Side-chain swaps in an antibody against a bacterial monooxygenase

The target is an antibiotic biosynthesis monooxygenase from a Clostridiaceae bacterium.

Target sequence: MKTIIADFKVMPNKLEQFLSLAKELHSKTLTEEGNVSYIFCKKPDSTYDFAFFEVWHDDLAIEKHNRSEHFTRLIPQMVELCEGEPIVQMYEVYNFEAD

Starting antibody Fv, numbered sequentially along each chain: VH: QVQLQQSRAELARPGASVKMSCKASGYNFIAYNTQWVKQRPGQALEWIGYIFPLKGETKNNQKFKDKATLTADKSSSTAYMQLSSLTSDDSAVYYCARNGGGMEYWGQGTTLTVSS VL: DIVLTQSPAILSVTPGDSVSLSCRASQSVGDDLHWYQQRSHESPRLLITYDGKLASGIPSRFSGNGSGTDFTLNINSVETEDFGMYFCQQDDVLPLTFGGGTKLEIK

A model of the two together, with the target as the first chain:
């Protein structure tokens, strides 16, 4: 399994537009067979800092998501509403029992 | 306003390498997949691969794994494709395209001619 | 690799005719099939995207239908600007693949 953290810093005057797009991205991503978890979070000490905390079955699930209609339509619009480039980090789920 | 401007035509000898460019303007380059496609005269289109700068993702068609190397420069909004070990079979038009619900915007193409 | 078979290879018509172009996939691609037009000496142009959706700026005389393995591009009342090559392309699994094309030519 793979974990992604995607951070967005939203422009103050673009918050309503961003949240509308994020809501659609969230609900459509939850329909994907390869998605294990997709949680949209707000940083508690900021009005404009948000993140998706994502868990995917494997790399194929992520590749399919990155080519999906909803991702390719919505993500570019969301990025335009942000200050700077969103920060995306990937992790592999560590299995302590496999050692 | 969305534009993909490709580098000019290339003439190369067998065994050489070439590096083509695809400069994006009028949109946020990092937020889209940039695709590369080959077309030999009178033939169908062949997918080479794509690069997605936001997620640092690069995918190649296995057919082109040892032929084509895809890179991007975020600061110049430019995608690159290097073709190595050229043969006459590499003579074609090469397109870049922005993928955002299909390949909705295409560059003008770069013609590569490989001759001895 | 998913093979897309387009038929007919060549379609000769008079302006004003309505035509249908076929694309068959070697396995199901769901709704992830796109159609492109390529006129002589031009780059391809997206016509139809996911689930038969018409691309931005494309005339309504173009429509796409089908799902799974059998897809159709329809052109109602062909205009002189419509002559050229038409390709289907699947986006379900890597590698992305294109059909061999259908040439639409004037009779």
């Amino acid at each position: 399994m793979k974990t992604i953290i995607a951070d967005f810093k939203v422009m103050p005057n673009k918050l309503e537009q961003f949240l509308s797009l994020a809501k659609e991205l969230h609900s459509k991503t939850l329909t994907e067979e390869g998605n294990v978890s997709y949680i949209f979070c707000k940083k508690p000490d900021s009005t404009y800092d948000f993140a998706f905390f994502e868990v995917w079955h494997d790399d194929l699930a992520i590749e399919k998501h990155n080519r999906s209609e909803h991702f390719t339509r919505l993500i570019p619009q969301m990025v335009e509403l942000c200050e700077g480039e969103p920060i995306v980090q990937m992790y592999e789920v560590y299995n302590f029992e496999a050692d | 306003q969305v534009q993909l401007q490709q580098s000019r035509a290339e003439l190369a000898r067998p065994g050489a390498s070439v590096k083509m460019s695809c400069k994006a303007s009028g949109y946020n380059f990092i937020a889209y997949n940039t695709q590369w496609v080959k077309q030999r005269p009178g033939q169908a289109l062949e997918w080479i691969g794509y690069i997605f700068p936001l997620k640092g993702e690069t995918k190649n068609n296995q057919k082109f794994k040892d032929k084509a190397t895809l890179t991007a420069d975020k600061s110049s909004s430019t995608a690159y494709m290097q073709l190595s070990s050229l043969t006459s079979d590499d003579s074609a038009v090469y397109y870049c395209a922005r993928n955002g619900g299909g390949m909705e915007y295409w560059g003008q193409g770069t013609t590569l001619t490989v001759s001895s | 690799d998913i093979v897309l078979t387009q038929s007919p290879a060549i379609l000769s018509v008079t302006p004003g005719d309505s035509v249908s172009l076929s694309c068959r996939a070697s396995q199901s691609v769901g709704d992830d099939l796109h159609w492109y037009q390529q006129r002589s000496h031009e780059s391809p142009r997206l016509l139809i995207t996911y689930d038969g959706k018409l691309a931005s700026g494309i005339p309504s005389r173009f429509s796409g239908n089908g799902s799974g393995t059998d897809f159709t591009l329809n052109i109602n009342s062909v205009e002189t600007e419509d002559f050229g090559m038409y390709f289907c392309q699947q986006d379900d699994v890597l590698p992305l693949t294109f059909g061999g094309g259908t040439k639409l030519e004037i009779k």

Nothing here rests on binding measurements, and every structure and outcome is a prediction.

The first design combines light-chain D91H and D92E in CDR-L3, and the result is a large predicted loss. Originally, the backbone of light-chain D91 hydrogen-bonds to target R67, while D92 meets target K64 through a backbone hydrogen bond and a salt bridge. The altered antibody cannot be placed reliably on the target, so the cause is unclear. The starting antibody remains the working design.

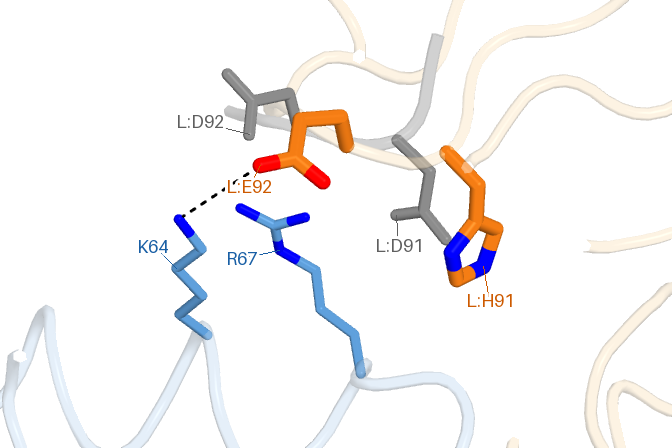
Light-chain D91H and D92E near target K64 and R67, with old side chains gray, new ones orange and target residues blue. Only one of the repeated predictions is pictured each time, with dashes for its possible hydrogen bonds; only those that persist from model to model count as bonds in the text.

Heavy-chain G101V with light-chain D91N comes out far ahead in the prediction. In CDR-H3, glycine only grazes target T72, whereas valine rests against target E69 and R73, probably using the nonpolar stretches of their side chains. The backbone of heavy-chain G100 gains a hydrogen bond to target T72. Light-chain N91 keeps its backbone bond to target R67 and also bonds to that residue's backbone, a contact that light-chain Y50 gives up. Either swap could account for the gain, and both enter the working design.

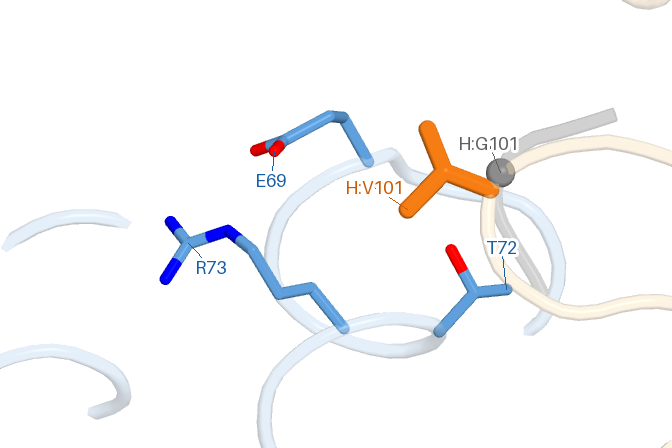
Heavy-chain G101V with target E69, T72 and R73.

With heavy-chain K59W in CDR-H2 and light-chain D92W, the modelled interaction gets much weaker. The lysine forms a salt bridge with target E63, and the aspartate forms one with target K64. Tryptophan can replace neither charge, and its bulk may be hard to accommodate, but no dependable structure emerges to confirm this.

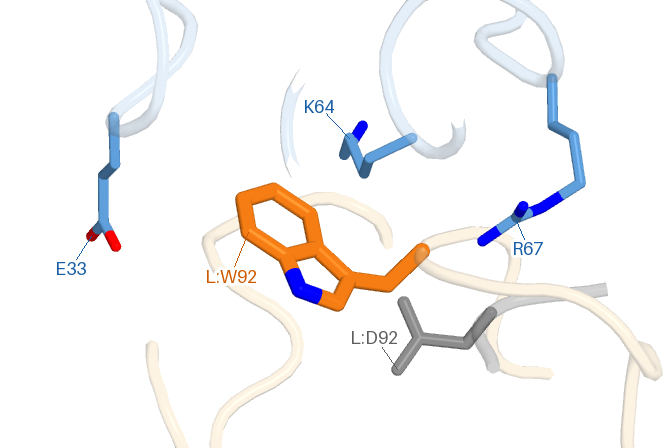
Light-chain D92W with target E33, K64 and R67.

Heavy-chain Y50F and F52S, both in CDR-H2, make a poorer predicted binder. Heavy-chain Y50 lies at the fringe of target E63 and R67, and F52 leans on target F71. Neither replacement holds a lasting contact. Heavy-chain K55 also loses target V88, and heavy-chain E57 loses its hydrogen bond to target N66. Serine is probably too small and polar to cover F71, although the missing tyrosine hydroxyl may matter too.

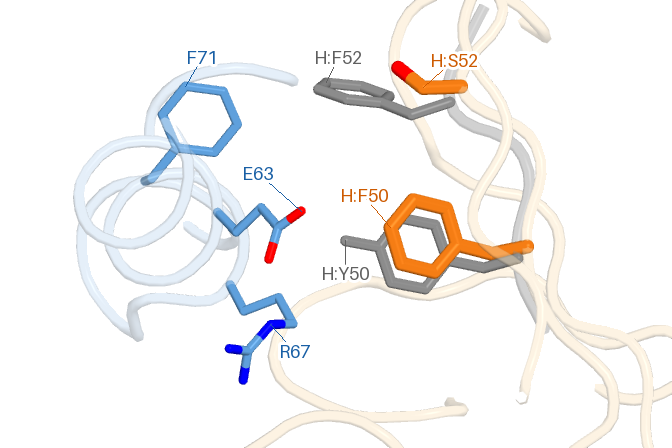
Heavy-chain F52S and Y50F with target E63, R67 and F71.

The pairing of heavy-chain G100N and V101G falls far behind in the prediction. The backbone hydrogen bond to target T72 passes from position 100 to the restored glycine, and the asparagine only skims target T72 and R73. Heavy-chain Y50 gains contact with target R67, but the valine's contacts with E69 and R73 disappear. Since light-chain N91 is still present, this suggests that the valine matters, though the asparagine may do harm of its own.

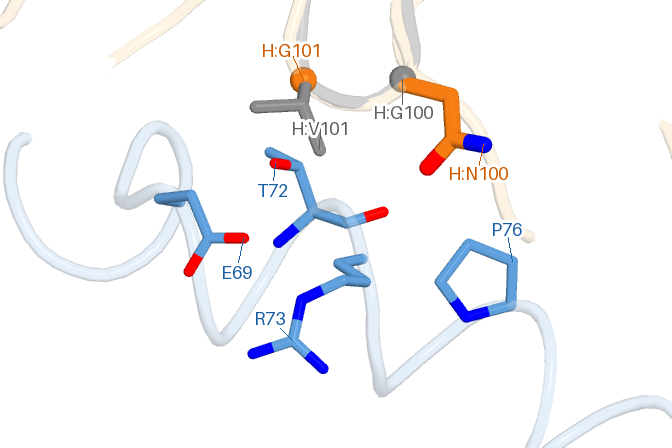
Heavy-chain V101G and G100N with target E69, T72, R73 and P76.

Heavy-chain L54R and light-chain L94I are predicted to be very harmful together. The isoleucine in CDR-L3 keeps the leucine's contacts with target E63 and R67. In CDR-H2, however, the arginine lies against target E85 rather than P86, with no salt bridge. Heavy-chain F52 leaves target F71, and heavy-chain K55 gives up target N66 while gaining a bond to the backbone of V88. A nonpolar residue at 54 may help seat the whole loop.

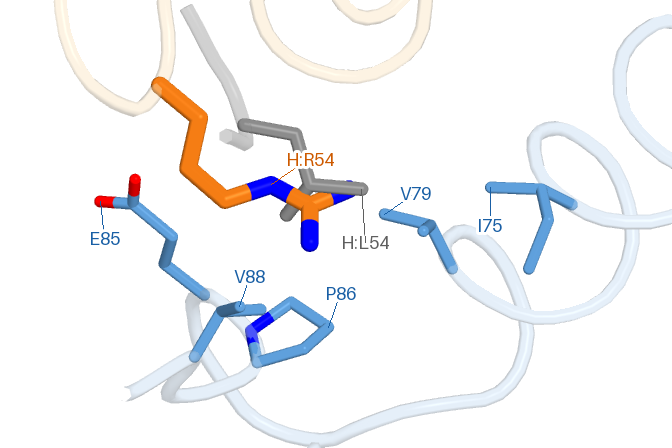
Heavy-chain L54R with target I75, V79, E85, P86 and V88.

Heavy-chain E57S with G100Q is predicted to be harmless, though it offers no advantage. Glutamine keeps the backbone bond to target T72, adds hydrogen bonds to the backbone of T72 and R73, and lies along both residues and P76. Heavy-chain Y50 also engages target E63 and R67. Against this, serine loses the hydrogen bond to target N66, and the salt bridge from heavy-chain K59 to target E63 breaks. Gains and losses may cancel, and neither swap is kept.

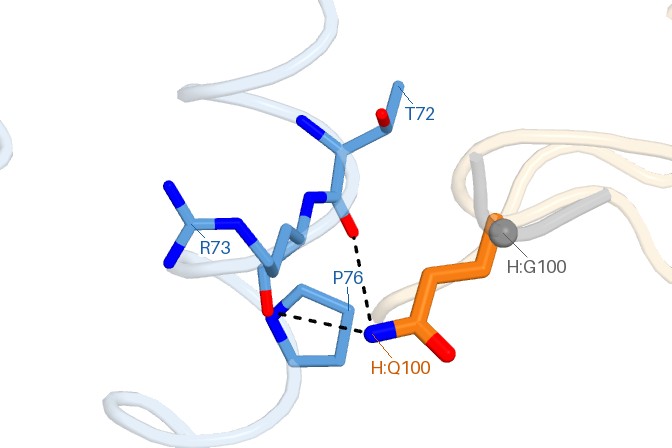
Heavy-chain G100Q with target T72, R73 and P76.

A design carrying heavy-chain A31G and G100M comes out behind in the prediction. In CDR-H1, the alanine's methyl group fits against target P76 and V79, a nonpolar patch that glycine only brushes. Methionine reaches target R73, but position 100 loses its backbone bond to T72, and light-chain D92 loses its salt bridge to target K64. New contacts from heavy-chain N28 and I30 around target V79 and E80 apparently do not compensate.

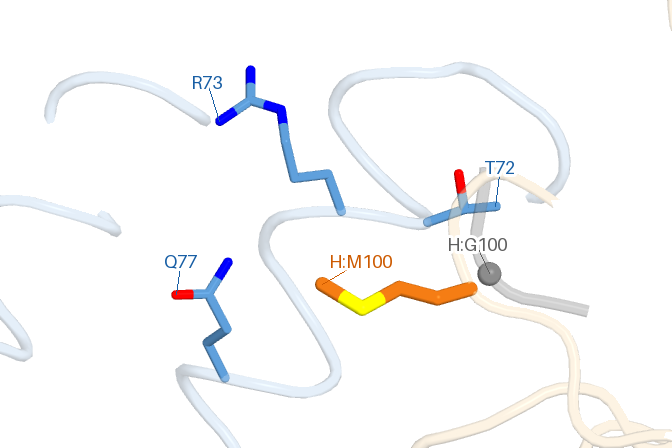
Heavy-chain G100M with target T72, R73 and Q77.

Heavy-chain Y32W in CDR-H1, together with light-chain L94V, brings a large predicted loss. Tryptophan rests on target P76 just as tyrosine does, while the shorter valine scarcely reaches target E63 and R67. Lost reach at light-chain 94 is a plausible cause, though a poor fit of the larger ring cannot be excluded.

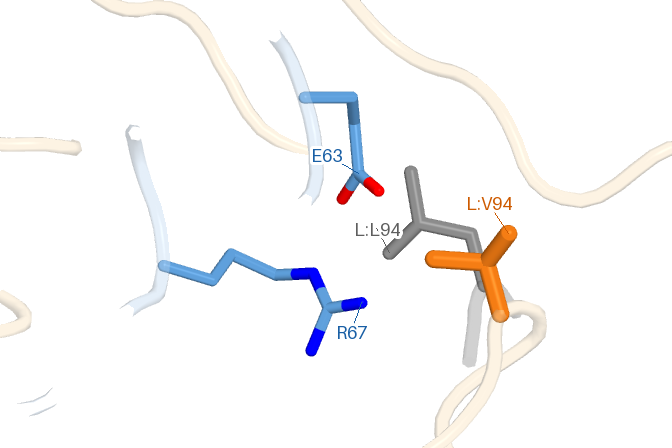
Light-chain L94V with target E63 and R67.

Heavy-chain A31F and V101Y yield a far poorer predicted binder. Both put aromatic rings where compact side chains already meet the target, alanine at P76 and V79 and valine at E69 and R73. Crowding is a reasonable guess, but the modelled placement is too uncertain to show it.

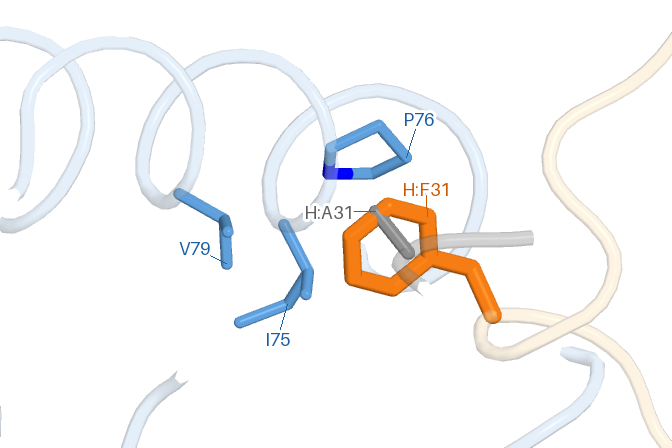
Heavy-chain A31F with target I75, P76 and V79.

Swapping in heavy-chain K55R and light-chain D92N leaves the predicted binding about level. Arginine preserves the lysine's hydrogen bond to target N66 and its contact with F71, loses V88, and forms a salt bridge with target E54. Asparagine keeps a backbone bond to target R67 but gives up the salt bridge to K64. One ion pair may simply stand in for the other, and the working design is unchanged.

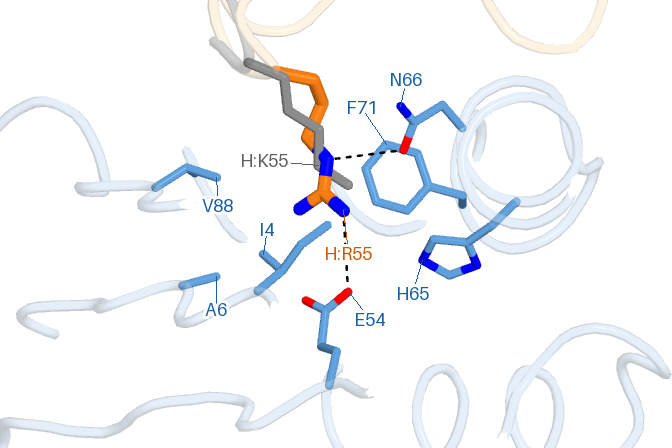
Heavy-chain K55R with target I4, A6, E54, H65, N66, F71 and V88.

The modelled interaction gets much weaker with heavy-chain G100S and light-chain L94Q. Serine retains the backbone bond to target T72 and adds a bond to that residue's backbone. Glutamine hydrogen-bonds to target E63 but leaves R67, which light-chain L96 now touches, and heavy-chain K59 loses its salt bridge to E63. Added hydrogen bonds seem a poor substitute for the leucine's fit, although the serine may share responsibility.

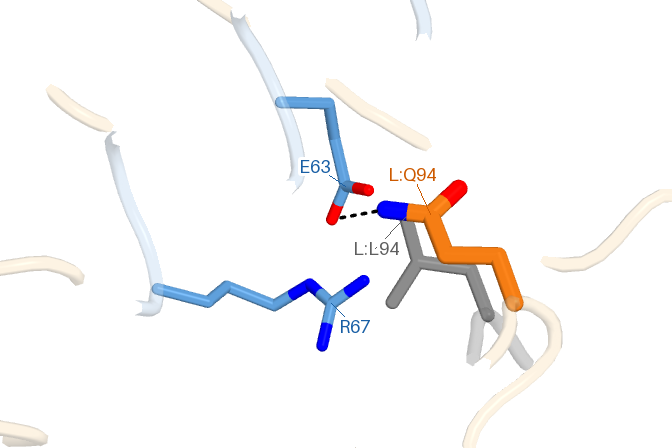
Light-chain L94Q with target E63 and R67.

Heavy-chain N28T and K59H produce a predicted gain. Threonine in CDR-H1, like asparagine, makes only glancing contact with target V79 and E80. Histidine stays against target E63 without the salt bridge, while heavy-chain Y50 now hydrogen-bonds to E63 and lies against both it and R67. The shorter side chain at 59 may give the tyrosine better access. Both swaps join the working design.

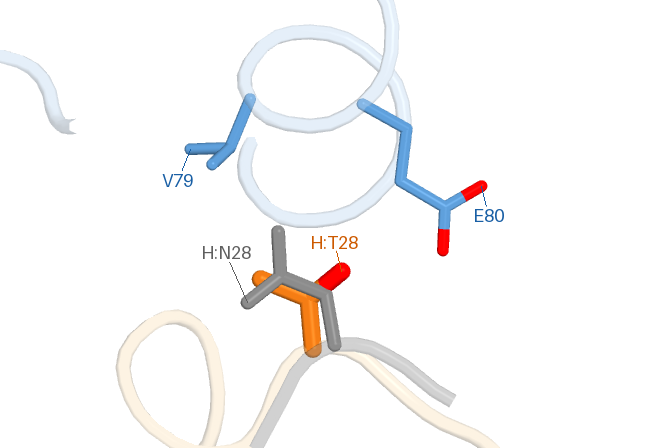
Heavy-chain N28T with target V79 and E80.

Heavy-chain G56S in CDR-H2 and E104D in CDR-H3 are predicted to be helpful as a pair. Neither position maintains contact with the target before or after, so the contacts do not explain the result. An effect on loop shape is possible. Both are carried forward.

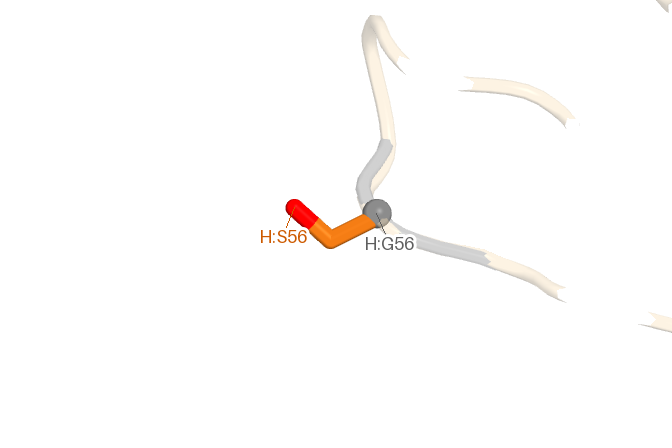
Heavy-chain G56S, with no target residue near enough to draw.

Heavy-chain F52L with light-chain V93D makes a better predicted binder. Leucine covers target N66 and F71 as phenylalanine does, so a ring appears unnecessary, and heavy-chain N33 gains a hydrogen bond to the backbone of N66. Light-chain D92 loses its backbone bond to target R67. The new aspartate, like the valine, stays at the edge of R67, where its negative charge might be welcome even without a salt bridge. Both swaps are kept.

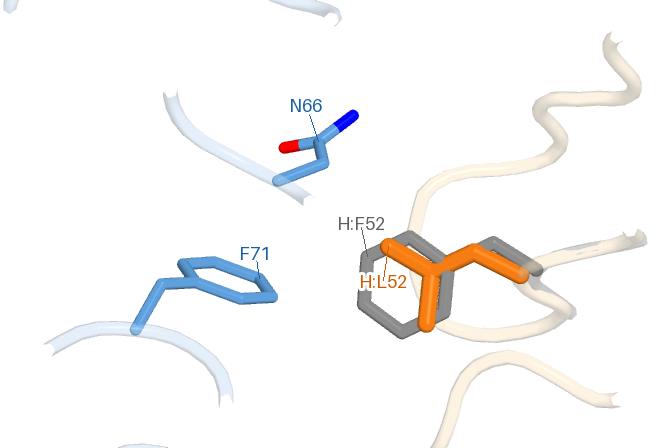
Heavy-chain F52L with target N66 and F71.

This design is the best overall, far ahead of the start in the prediction and with a confidently modelled interface. It carries heavy-chain N28T, F52L, G56S, K59H, G101V and E104D, and light-chain D91N and V93D.

Final sequences: VH: QVQLQQSRAELARPGASVKMSCKASGYTFIAYNTQWVKQRPGQALEWIGYILPLKSETHNNQKFKDKATLTADKSSSTAYMQLSSLTSDDSAVYYCARNGVGMDYWGQGTTLTVSS VL: DIVLTQSPAILSVTPGDSVSLSCRASQSVGDDLHWYQQRSHESPRLLITYDGKLASGIPSRFSGNGSGTDFTLNINSVETEDFGMYFCQQNDDLPLTFGGGTKLEIK

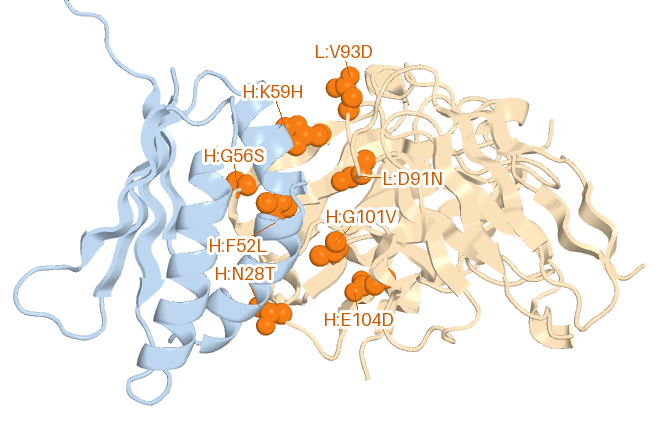
The final complex, with the target pale blue, the binder pale orange and side chains that differ from the start as orange spheres.

Against this target, the predictions favor nonpolar side chains of well-matched size. On the heavy chain, these are alanine at 31 and tyrosine at 32 over target P76, valine at 101 against target E69 and R73, leucine at 52 against target F71, and leucine at 54 against target P86 and V88. Light-chain 94 appears best left as leucine, spanning target E63 and R67.

The favored polar contacts run from heavy-chain Y50, with H59 nearby, to target E63, from heavy-chain N33, K55 and E57 to target N66, and from heavy-chain K74 to target E85. Light-chain N91 and D92 serve target R67 and K64. No design that replaces heavy-chain G100 improves the prediction, even with extra hydrogen bonds.

The predictions argue against bulky rings at heavy-chain 31 and 101, tryptophan at heavy-chain 32 or 59 or light-chain 92, arginine at heavy-chain 54, and stripping heavy-chain 31, 52 or 101 of nonpolar surface. Because every swap comes with a partner, each of these preferences remains an inference.